User: How does a small protein grip a surface where greasy and aromatic side chains lie right beside charged ones? That is the problem at this site on a SET domain-containing protein-lysine N-methyltransferase from Mesorhizobium sp.

The target sequence is MTDRIFDRCNAVYVKNVRCKGRGVFANVPFKVGDVIDRAPTWAFEGDEATILNRTGLIEYYFVRDDLQREGNNRVVGYVVFGFISLVNHSSNPNAETIWTDGEAGAWASIVAIKDIMVDEEITHRYKNIPDYPSKVKFIE

The starting design, a 68-residue minibinder, is SFEILGEVAEMIGKKHPEMSFSQFRQLLVLIFYAMTDDGEITDEDLEEFRRNAEKAMRIFEKYKRENQ

Structure prediction before any mutation:
Amino acid sequence: MTDRIFDRCNAVYVKNVRCKGRGVFANVPFKVGDVIDRAPTWAFEGDEATILNRTGLIEYYFVRDDLQREGNNRVVGYVVFGFISLVNHSSNPNAETIWTDGEAGAWASIVAIKDIMVDEEITHRYKNIPDYPSKVKFIE
Amino acid sequence: SFEILGEVAEMIGKKHPEMSFSQFRQLLVLIFYAMTDDGEITDEDLEEFRRNAEKAMRIFEKYKRENQ
Repeated sequence: MTDRIFDRCNAVYVKNVRCKGRGVFANVPFKVGDVIDRAPTWAFEGDEATILNRTGLIEYYFVRDDLQREGNNRVVGYVVFGFISLVNHSSNPNAETIWTDGEAGAWASIVAIKDIMVDEEITHRYKNIPDYPSKVKFIE
Repeated sequence: SFEILGEVAEMIGKKHPEMSFSQFRQLLVLIFYAMTDDGEITDEDLEEFRRNAEKAMRIFEKYKRENQ
């Protein structure tokens, strides 16, 4: 019985880590600059966040720190569809999330910022960590 | 409880009818993972999720049609 869930390209897999929840791991090596995954997003507003937070999604949705045009402050977060949502935080990450805005909305890419070996956990740095519930612990 | 999925479906169906059925299904699965993150997933959890997700799918479809 396999304890891994692979993406469609078999480049990453998801595994439960005892006492840490789920994580995303490399199934192939990545070099600095490699795009590990790219996914569409759904942008949501404050009234929607009230309902979503009751589902626990606060631990899974993203807040952008790269948005330089803050004239529209209605968007409070993004749900990223795909494996990127399962990537854990680290204060010393091996990847970073990069945003691309277009006519079809925002897309998120996770890009290696260090060489990543097979079976190494892929991590990135979250913003606004204090907004997460106190029961959720980031285990590094 | 997974009864919150109906509220999510109503919200999304009313405000985001452009969200695809596939994306809405993925959102429900992500909510499932978020709601079960602090414990073991039981067969009862899976069955409760399945029931409520099916109801949520019907609610979402209803509101998408009403807003097209």

Advisor: It has to cover the nonpolar parts without stranding charges away from water or a partner. Every structure and outcome here comes from a prediction, with no binding measurements behind it.

At the start, the binder's first helix and the following loop lie against the target's Trp42 and its helical stretch from Asp47 to Thr55. The second helix covers the target's Leu57, Tyr60, Val79 and Phe81, and reaches Arg22. Each mutant is compared with the working design, the best up to that point.

User: What do I12V and D38E do to the binder?

Advisor: Predicted affinity increases, and this becomes the working design. In the first helix, Val12 rests on the target's Trp42 as isoleucine does, with one carbon fewer. In a loop, Glu38 grazes the target's Lys137, whereas the shorter aspartate has no stable partner. These small differences do not clearly explain the gain or assign it to either mutation.

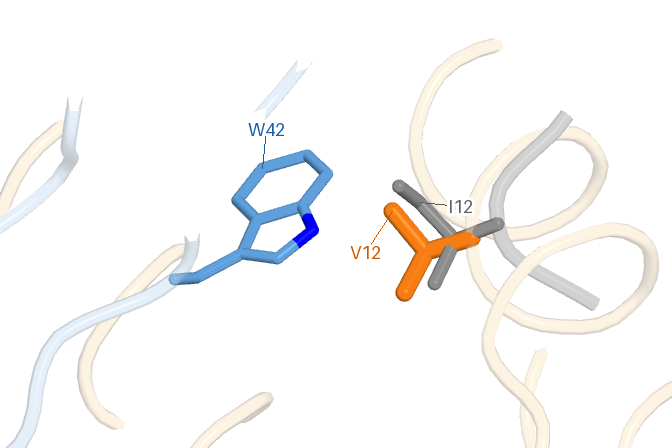
I12V beside the target's Trp42, with the old side chain gray, the new one orange and target residues blue, as in all the close-ups. In every panel, a dashed line is a polar contact in that particular model; the description keeps to bonds found in a majority of the models.

User: What about L27Q with I41V?

Advisor: This mutant comes out far behind in the prediction, with no reliable bound arrangement to inspect. In the working design, Leu27 of the second helix lies on the target's Trp42 and Val79, while the loop residue Ile41 only brushes the target's Arg22. A polar amide on that greasy patch is the likelier culprit, though it is not tested alone.

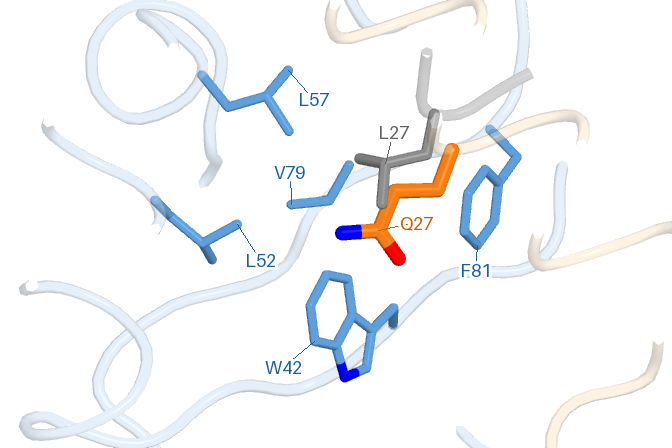
L27Q with the target's Trp42, Leu52, Leu57, Val79 and Phe81.

User: And K15Y, in the first helix?

Advisor: Predicted affinity is essentially unchanged, so the working design stays. The binder's Lys15 forms a salt bridge with the target's Asp47 and leans on Glu48; tyrosine merely skims Glu48. That bridge seems dispensable, perhaps because water competes well for exposed charges.

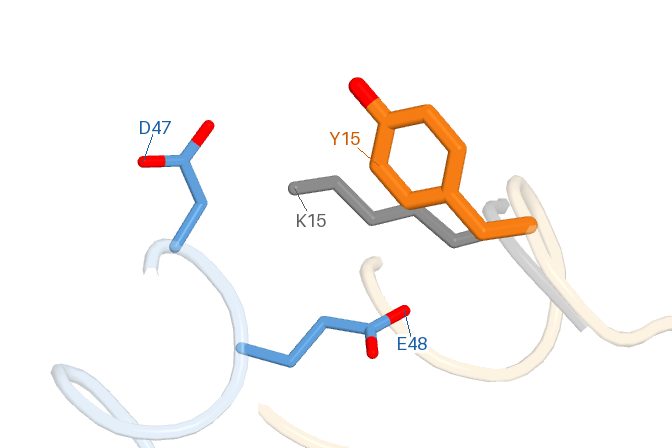
K15Y near the target's Asp47 and Glu48.

User: How do M11L and H16I fare?

Advisor: They are expected to reduce affinity sharply. In the binder's first helix, Met11 nestles against the target's Glu48, Ile51 and Leu52, but the branched leucine meets Trp42 and Glu48 instead. In the loop, His16 hydrogen-bonds to the target's Trp42 and Glu48, which isoleucine's side chain cannot do, and only its packing on Trp42 survives. Neighboring contacts rearrange too, so either mutation could be disturbing the fit.

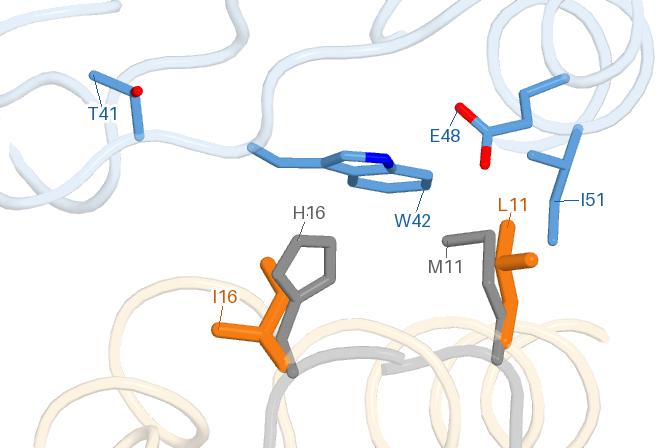
M11L and H16I with the target's Thr41, Trp42, Glu48 and Ile51, the old binder superimposed on the new pose.

User: What happens with Q26L and T36W, both in the second helix?

Advisor: Predicted affinity decreases steeply. Leu26 keeps glutamine's contact with the target's Phe81 but gives up a hydrogen bond to the Gly82 backbone. Trp36 lies against the target's Arg22 without threonine's hydrogen bonds to it. The binder's Gln23 and Tyr33 also lose packing. Lost polar contacts or tryptophan's bulk could be responsible.

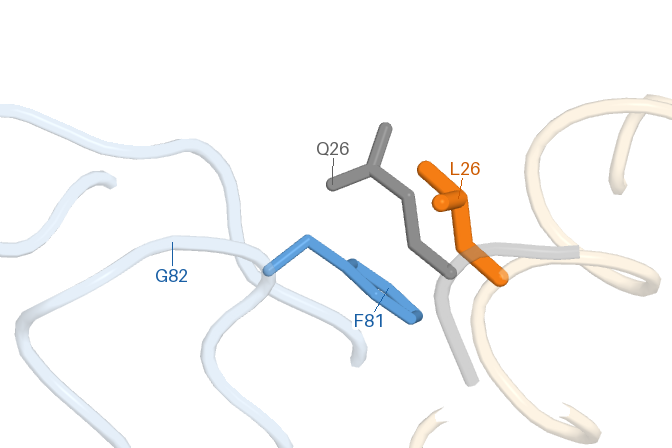
Q26L beside the target's Phe81 and Gly82.

User: What does E38W do in the loop?

Advisor: It comes out behind in the prediction. Where the binder's Glu38 just reaches the target's Lys137, tryptophan settles against the target's Ile5, Asn16 and Arg22. The contacts do not explain the loss, but they show that touching more of the target need not help.

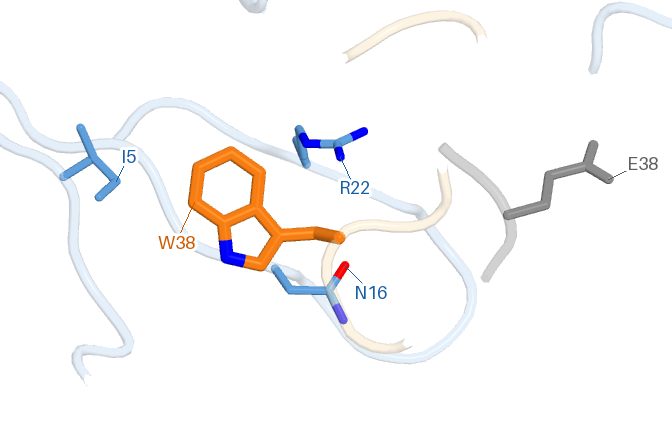
E38W with the target's Ile5, Asn16 and Arg22, the old binder overlaid on the new pose.

User: And K15R together with E18G?

Advisor: The pair is expected to enhance affinity, and both mutations join the working design. The binder's Lys15 pairs only with the target's Asp47, while arginine's broad guanidinium group also reaches Glu45 and Glu48. That wider pairing may supply what lysine and tyrosine do not. Loop position 18 has no lasting target contact before or after, but glycine could ease the turn, so the credit stays shared.

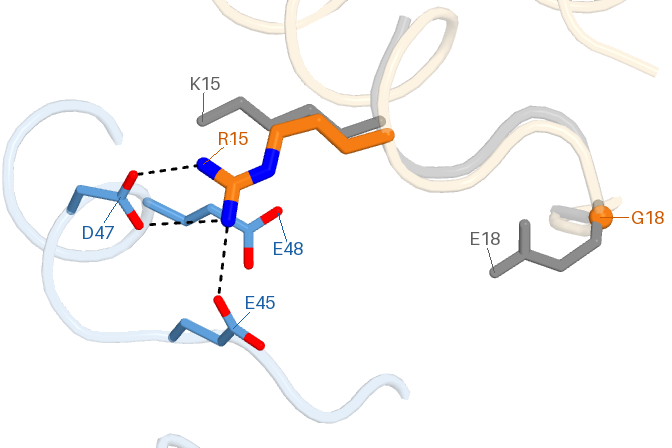
K15R and E18G, with the target's Glu45, Asp47 and Glu48.

User: What about R15K with Q26N?

Advisor: Predicted affinity decreases. The binder's Lys15 retains the bridge to the target's Asp47 but loses those to Glu45 and Glu48. Asn26, though shorter than glutamine, still touches the target's Phe81. This fits a preference for arginine, although asparagine may contribute to the loss.

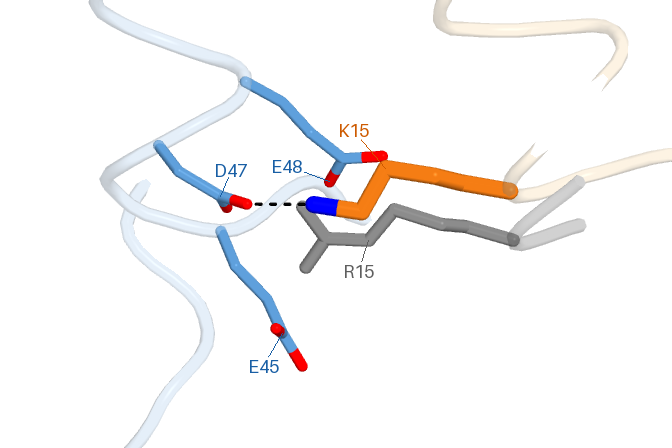
R15K facing the target's Glu45, Asp47 and Glu48.

User: And if Q26N is paired with M19K?

Advisor: That mutant falls far behind in the prediction. The binder's loop residue Met19 spans the target's Trp42 and Phe81, whereas lysine touches only Trp42. Asn26 again stays on Phe81, but the binder's His16 loses its hydrogen bond to Trp42, and contacts shift along the second helix. A charge plausibly suits this aromatic patch less well than methionine does, though M19K is not isolated.

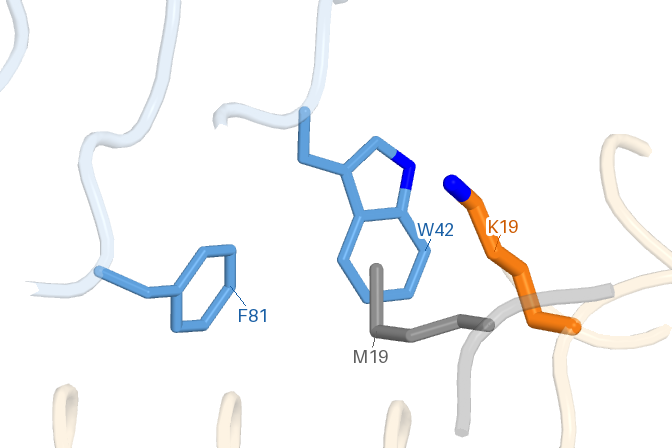
M19K with the target's Trp42 and Phe81.

User: What does Y33N do by itself?

Advisor: It is expected to reduce affinity greatly. Near the end of the binder's second helix, Tyr33 lies against the target's Arg22 and Leu86. Asparagine keeps the backbone hydrogen bond to Arg22 and even adds another, but no longer reaches Leu86. The binder's Leu30 also slips off the target's Leu57, Tyr60 and Ser85. The ring apparently helps seat this helix in a way the extra hydrogen bond cannot.

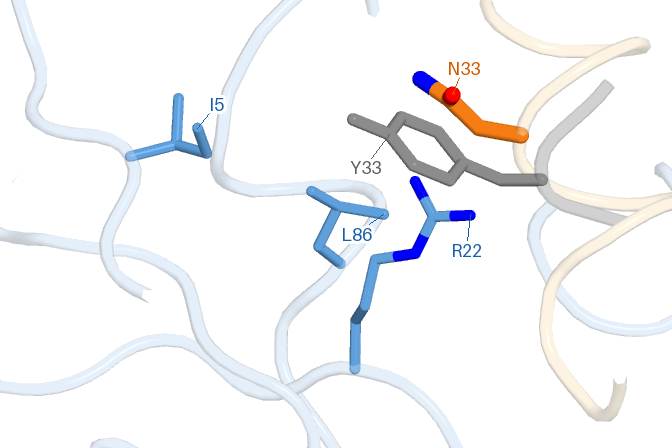
Y33N among the target's Ile5, Arg22 and Leu86.

User: How about E7L and L30A?

Advisor: Predicted affinity decreases by a wide margin. Leucine at binder position 7, in the first helix, forfeits glutamate's salt bridge to the target's Arg54 and makes only glancing contact there. Leu30 covers the target's Leu57, Tyr60 and Ser85, while alanine scarcely reaches Leu57. The mutant thus loses a charge pair and nonpolar filling together, and either may matter.

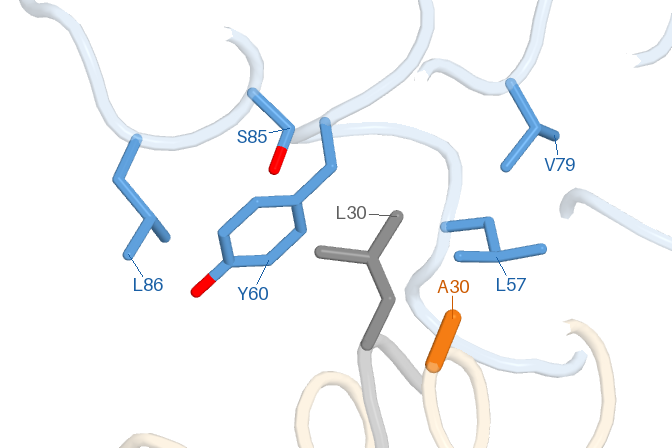
L30A with the target's Leu57, Tyr60, Val79, Ser85 and Leu86.

User: What comes of M19Y with L30Y?

Advisor: This pair comes out far behind in the prediction, and its placement on the target is too uncertain to read contacts from. The binder's Met19 and Leu30 both normally press against the target, so rigid rings with hydroxyl groups may crowd those spots. That remains a guess.

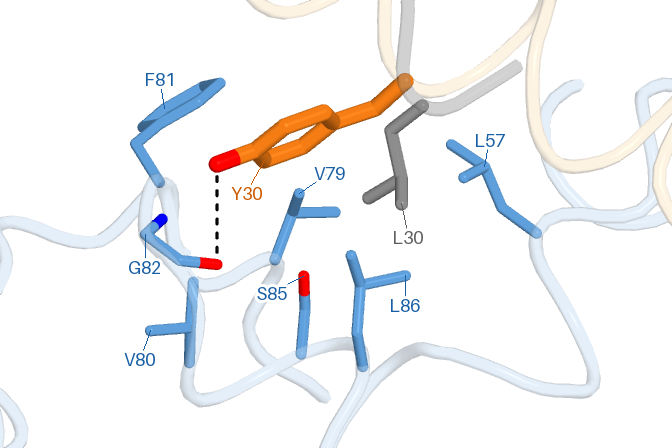
L30Y with the target's Leu57, Val79, Val80, Phe81, Gly82, Ser85 and Leu86.

User: And R15K combined with Y33Q?

Advisor: A large decrease in affinity is predicted. The binder's Lys15 bridges to the target's Glu45 and Asp47 but not Glu48. Gln33 stays with the target's Arg22 yet, like asparagine, misses Leu86, and other contacts with the target's Phe81 and Tyr60 disappear. Since the other R15K mutant loses less, removing the ring probably does much of the damage.

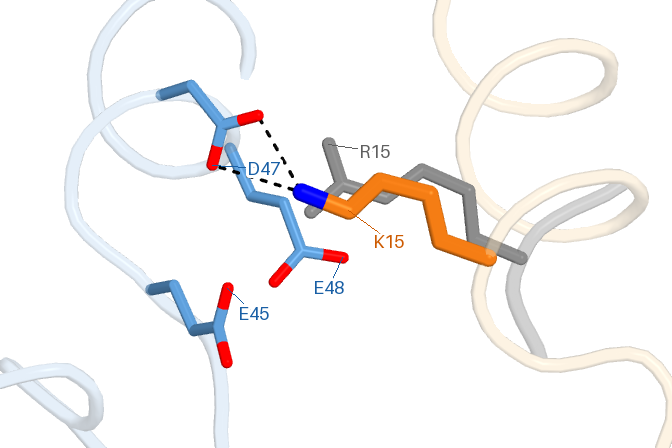
R15K alongside the target's Glu45, Asp47 and Glu48.

User: What about R15K with M35F?

Advisor: They are expected to reduce affinity. The binder's Lys15 now pairs with the target's Asp47 and Glu48, missing Glu45. In the second helix, Phe35 rests on the target's Thr55, which methionine only grazes. Any benefit from that packing seems too small to offset the lysine, and the ring could carry its own cost.

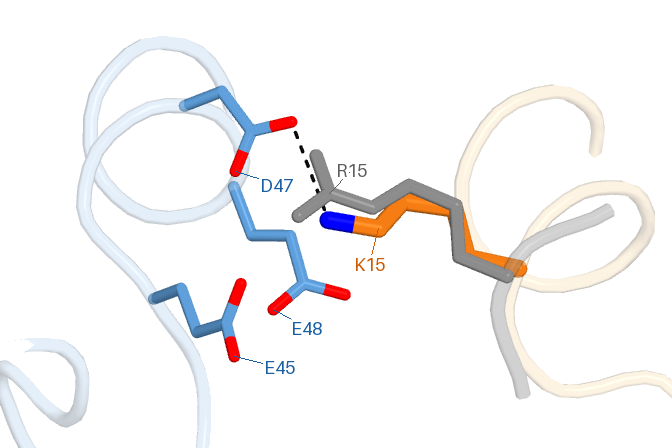
R15K and the target's acidic Glu45, Asp47 and Glu48.

User: How do M11R and Q26Y turn out?

Advisor: Predicted affinity decreases heavily. The binder's Arg11 gives up methionine's snug fit on the target's Glu48, Ile51 and Leu52, and forms no salt bridge despite the nearby acids. Tyr26 extends glutamine's packing from the target's Phe81 to Gly82 and hydrogen-bonds to the Gly82 backbone, while contacts farther along the second helix are lost. A charge in methionine's largely greasy spot is a reasonable suspect, but tyrosine cannot be judged separately.

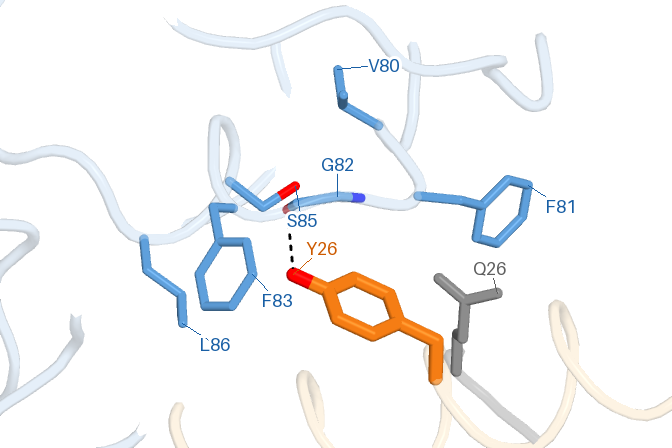
Q26Y with the target's Val80, Phe81, Gly82, Phe83, Ser85 and Leu86.

User: And H16Q with A34V?

Advisor: The prediction puts this mutant far behind. The binder's Gln16 hardly meets the target's Trp42 and makes none of histidine's hydrogen bonds, so polarity alone seems insufficient there. In the second helix, Ala34 sits against the target's Gly56, Leu57 and Tyr60; valine loses Leu57, and other contacts shift across the interface. Its branches may prop the helix away, although the effects cannot be separated.

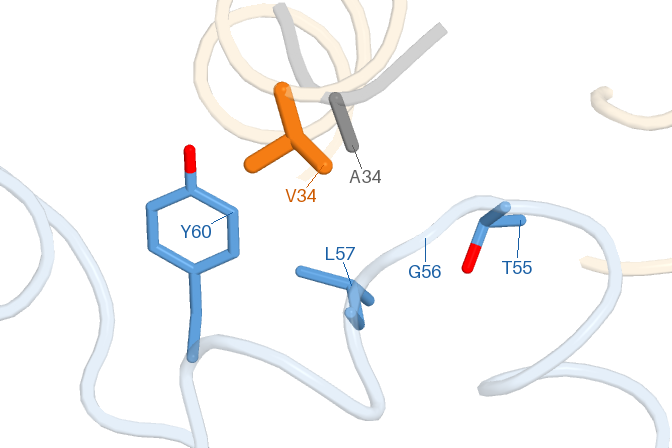
A34V against the target's Thr55, Gly56, Leu57 and Tyr60.

User: What does Q26F do?

Advisor: It is expected to enhance affinity, and it enters the working design. Glutamine touches only the target's Phe81, whereas the binder's Phe26 also covers Gly82 and Ser85. The binder's Tyr33 gains the target's Tyr60 as Leu30 leaves it, and Ala34 loses the target's Leu57. This lone mutation earns the credit, probably by laying a flat ring across that surface. Leucine, asparagine and tyrosine appear here only alongside other mutations, so their own effects remain unclear.

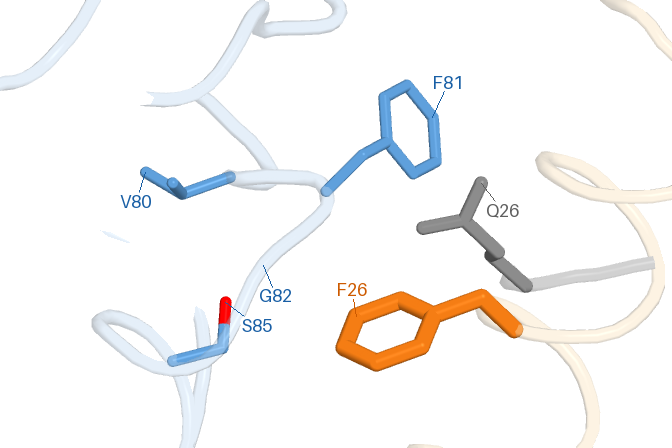
Q26F with the target's Val80, Phe81, Gly82 and Ser85.

User: Which design is best overall?

Advisor: The one carrying I12V, K15R, E18G, Q26F and D38E. It comes out far ahead of the start in the prediction, with a confidently modelled interface.

Its sequence is SFEILGEVAEMVGKRHPGMSFSQFRFLLVLIFYAMTDEGEITDEDLEEFRRNAEKAMRIFEKYKRENQ

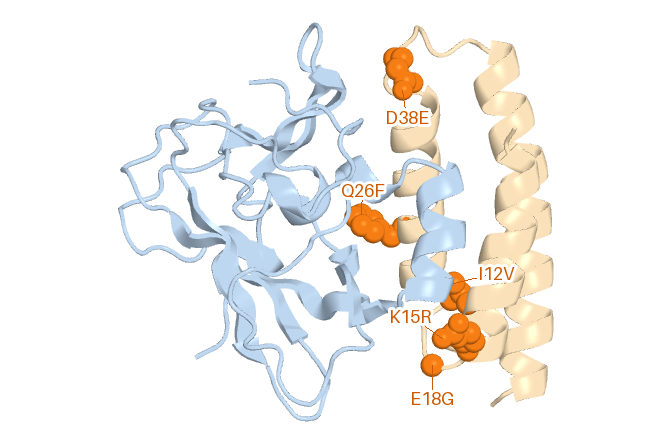
The final complex, with the target pale blue, the binder pale orange and the side chains that differ from the start as orange spheres.

User: So what does this target want from a binder?

Advisor: The predictions favor a nonpolar center with well-placed polar partners around it. The clearest evidence is for rings on the binder: Phe26 over the target's Phe81, Gly82 and Ser85, and Tyr33 against its Arg22, Tyr60 and Leu86.

The rest leans on paired mutations and is less certain. The binder's Met11, Val12, Met19, Leu27 and Leu30 supply moderately sized nonpolar side chains for the surface around the target's Trp42, Ile51, Val79, Phe81 and Ser85, and small Ala34 fits against Gly56. The binder's His16 hydrogen-bonds to the target's Trp42 and Glu48, Arg15 engages the acids Glu45, Asp47 and Glu48, and Glu7 pairs with Arg54.

The predictions disfavor small amides at binder position 33 and tryptophan at 38. More tentatively, they argue against charged or polar side chains at 11, 19 and 27, replacing His16, and markedly resizing positions 30 or 34.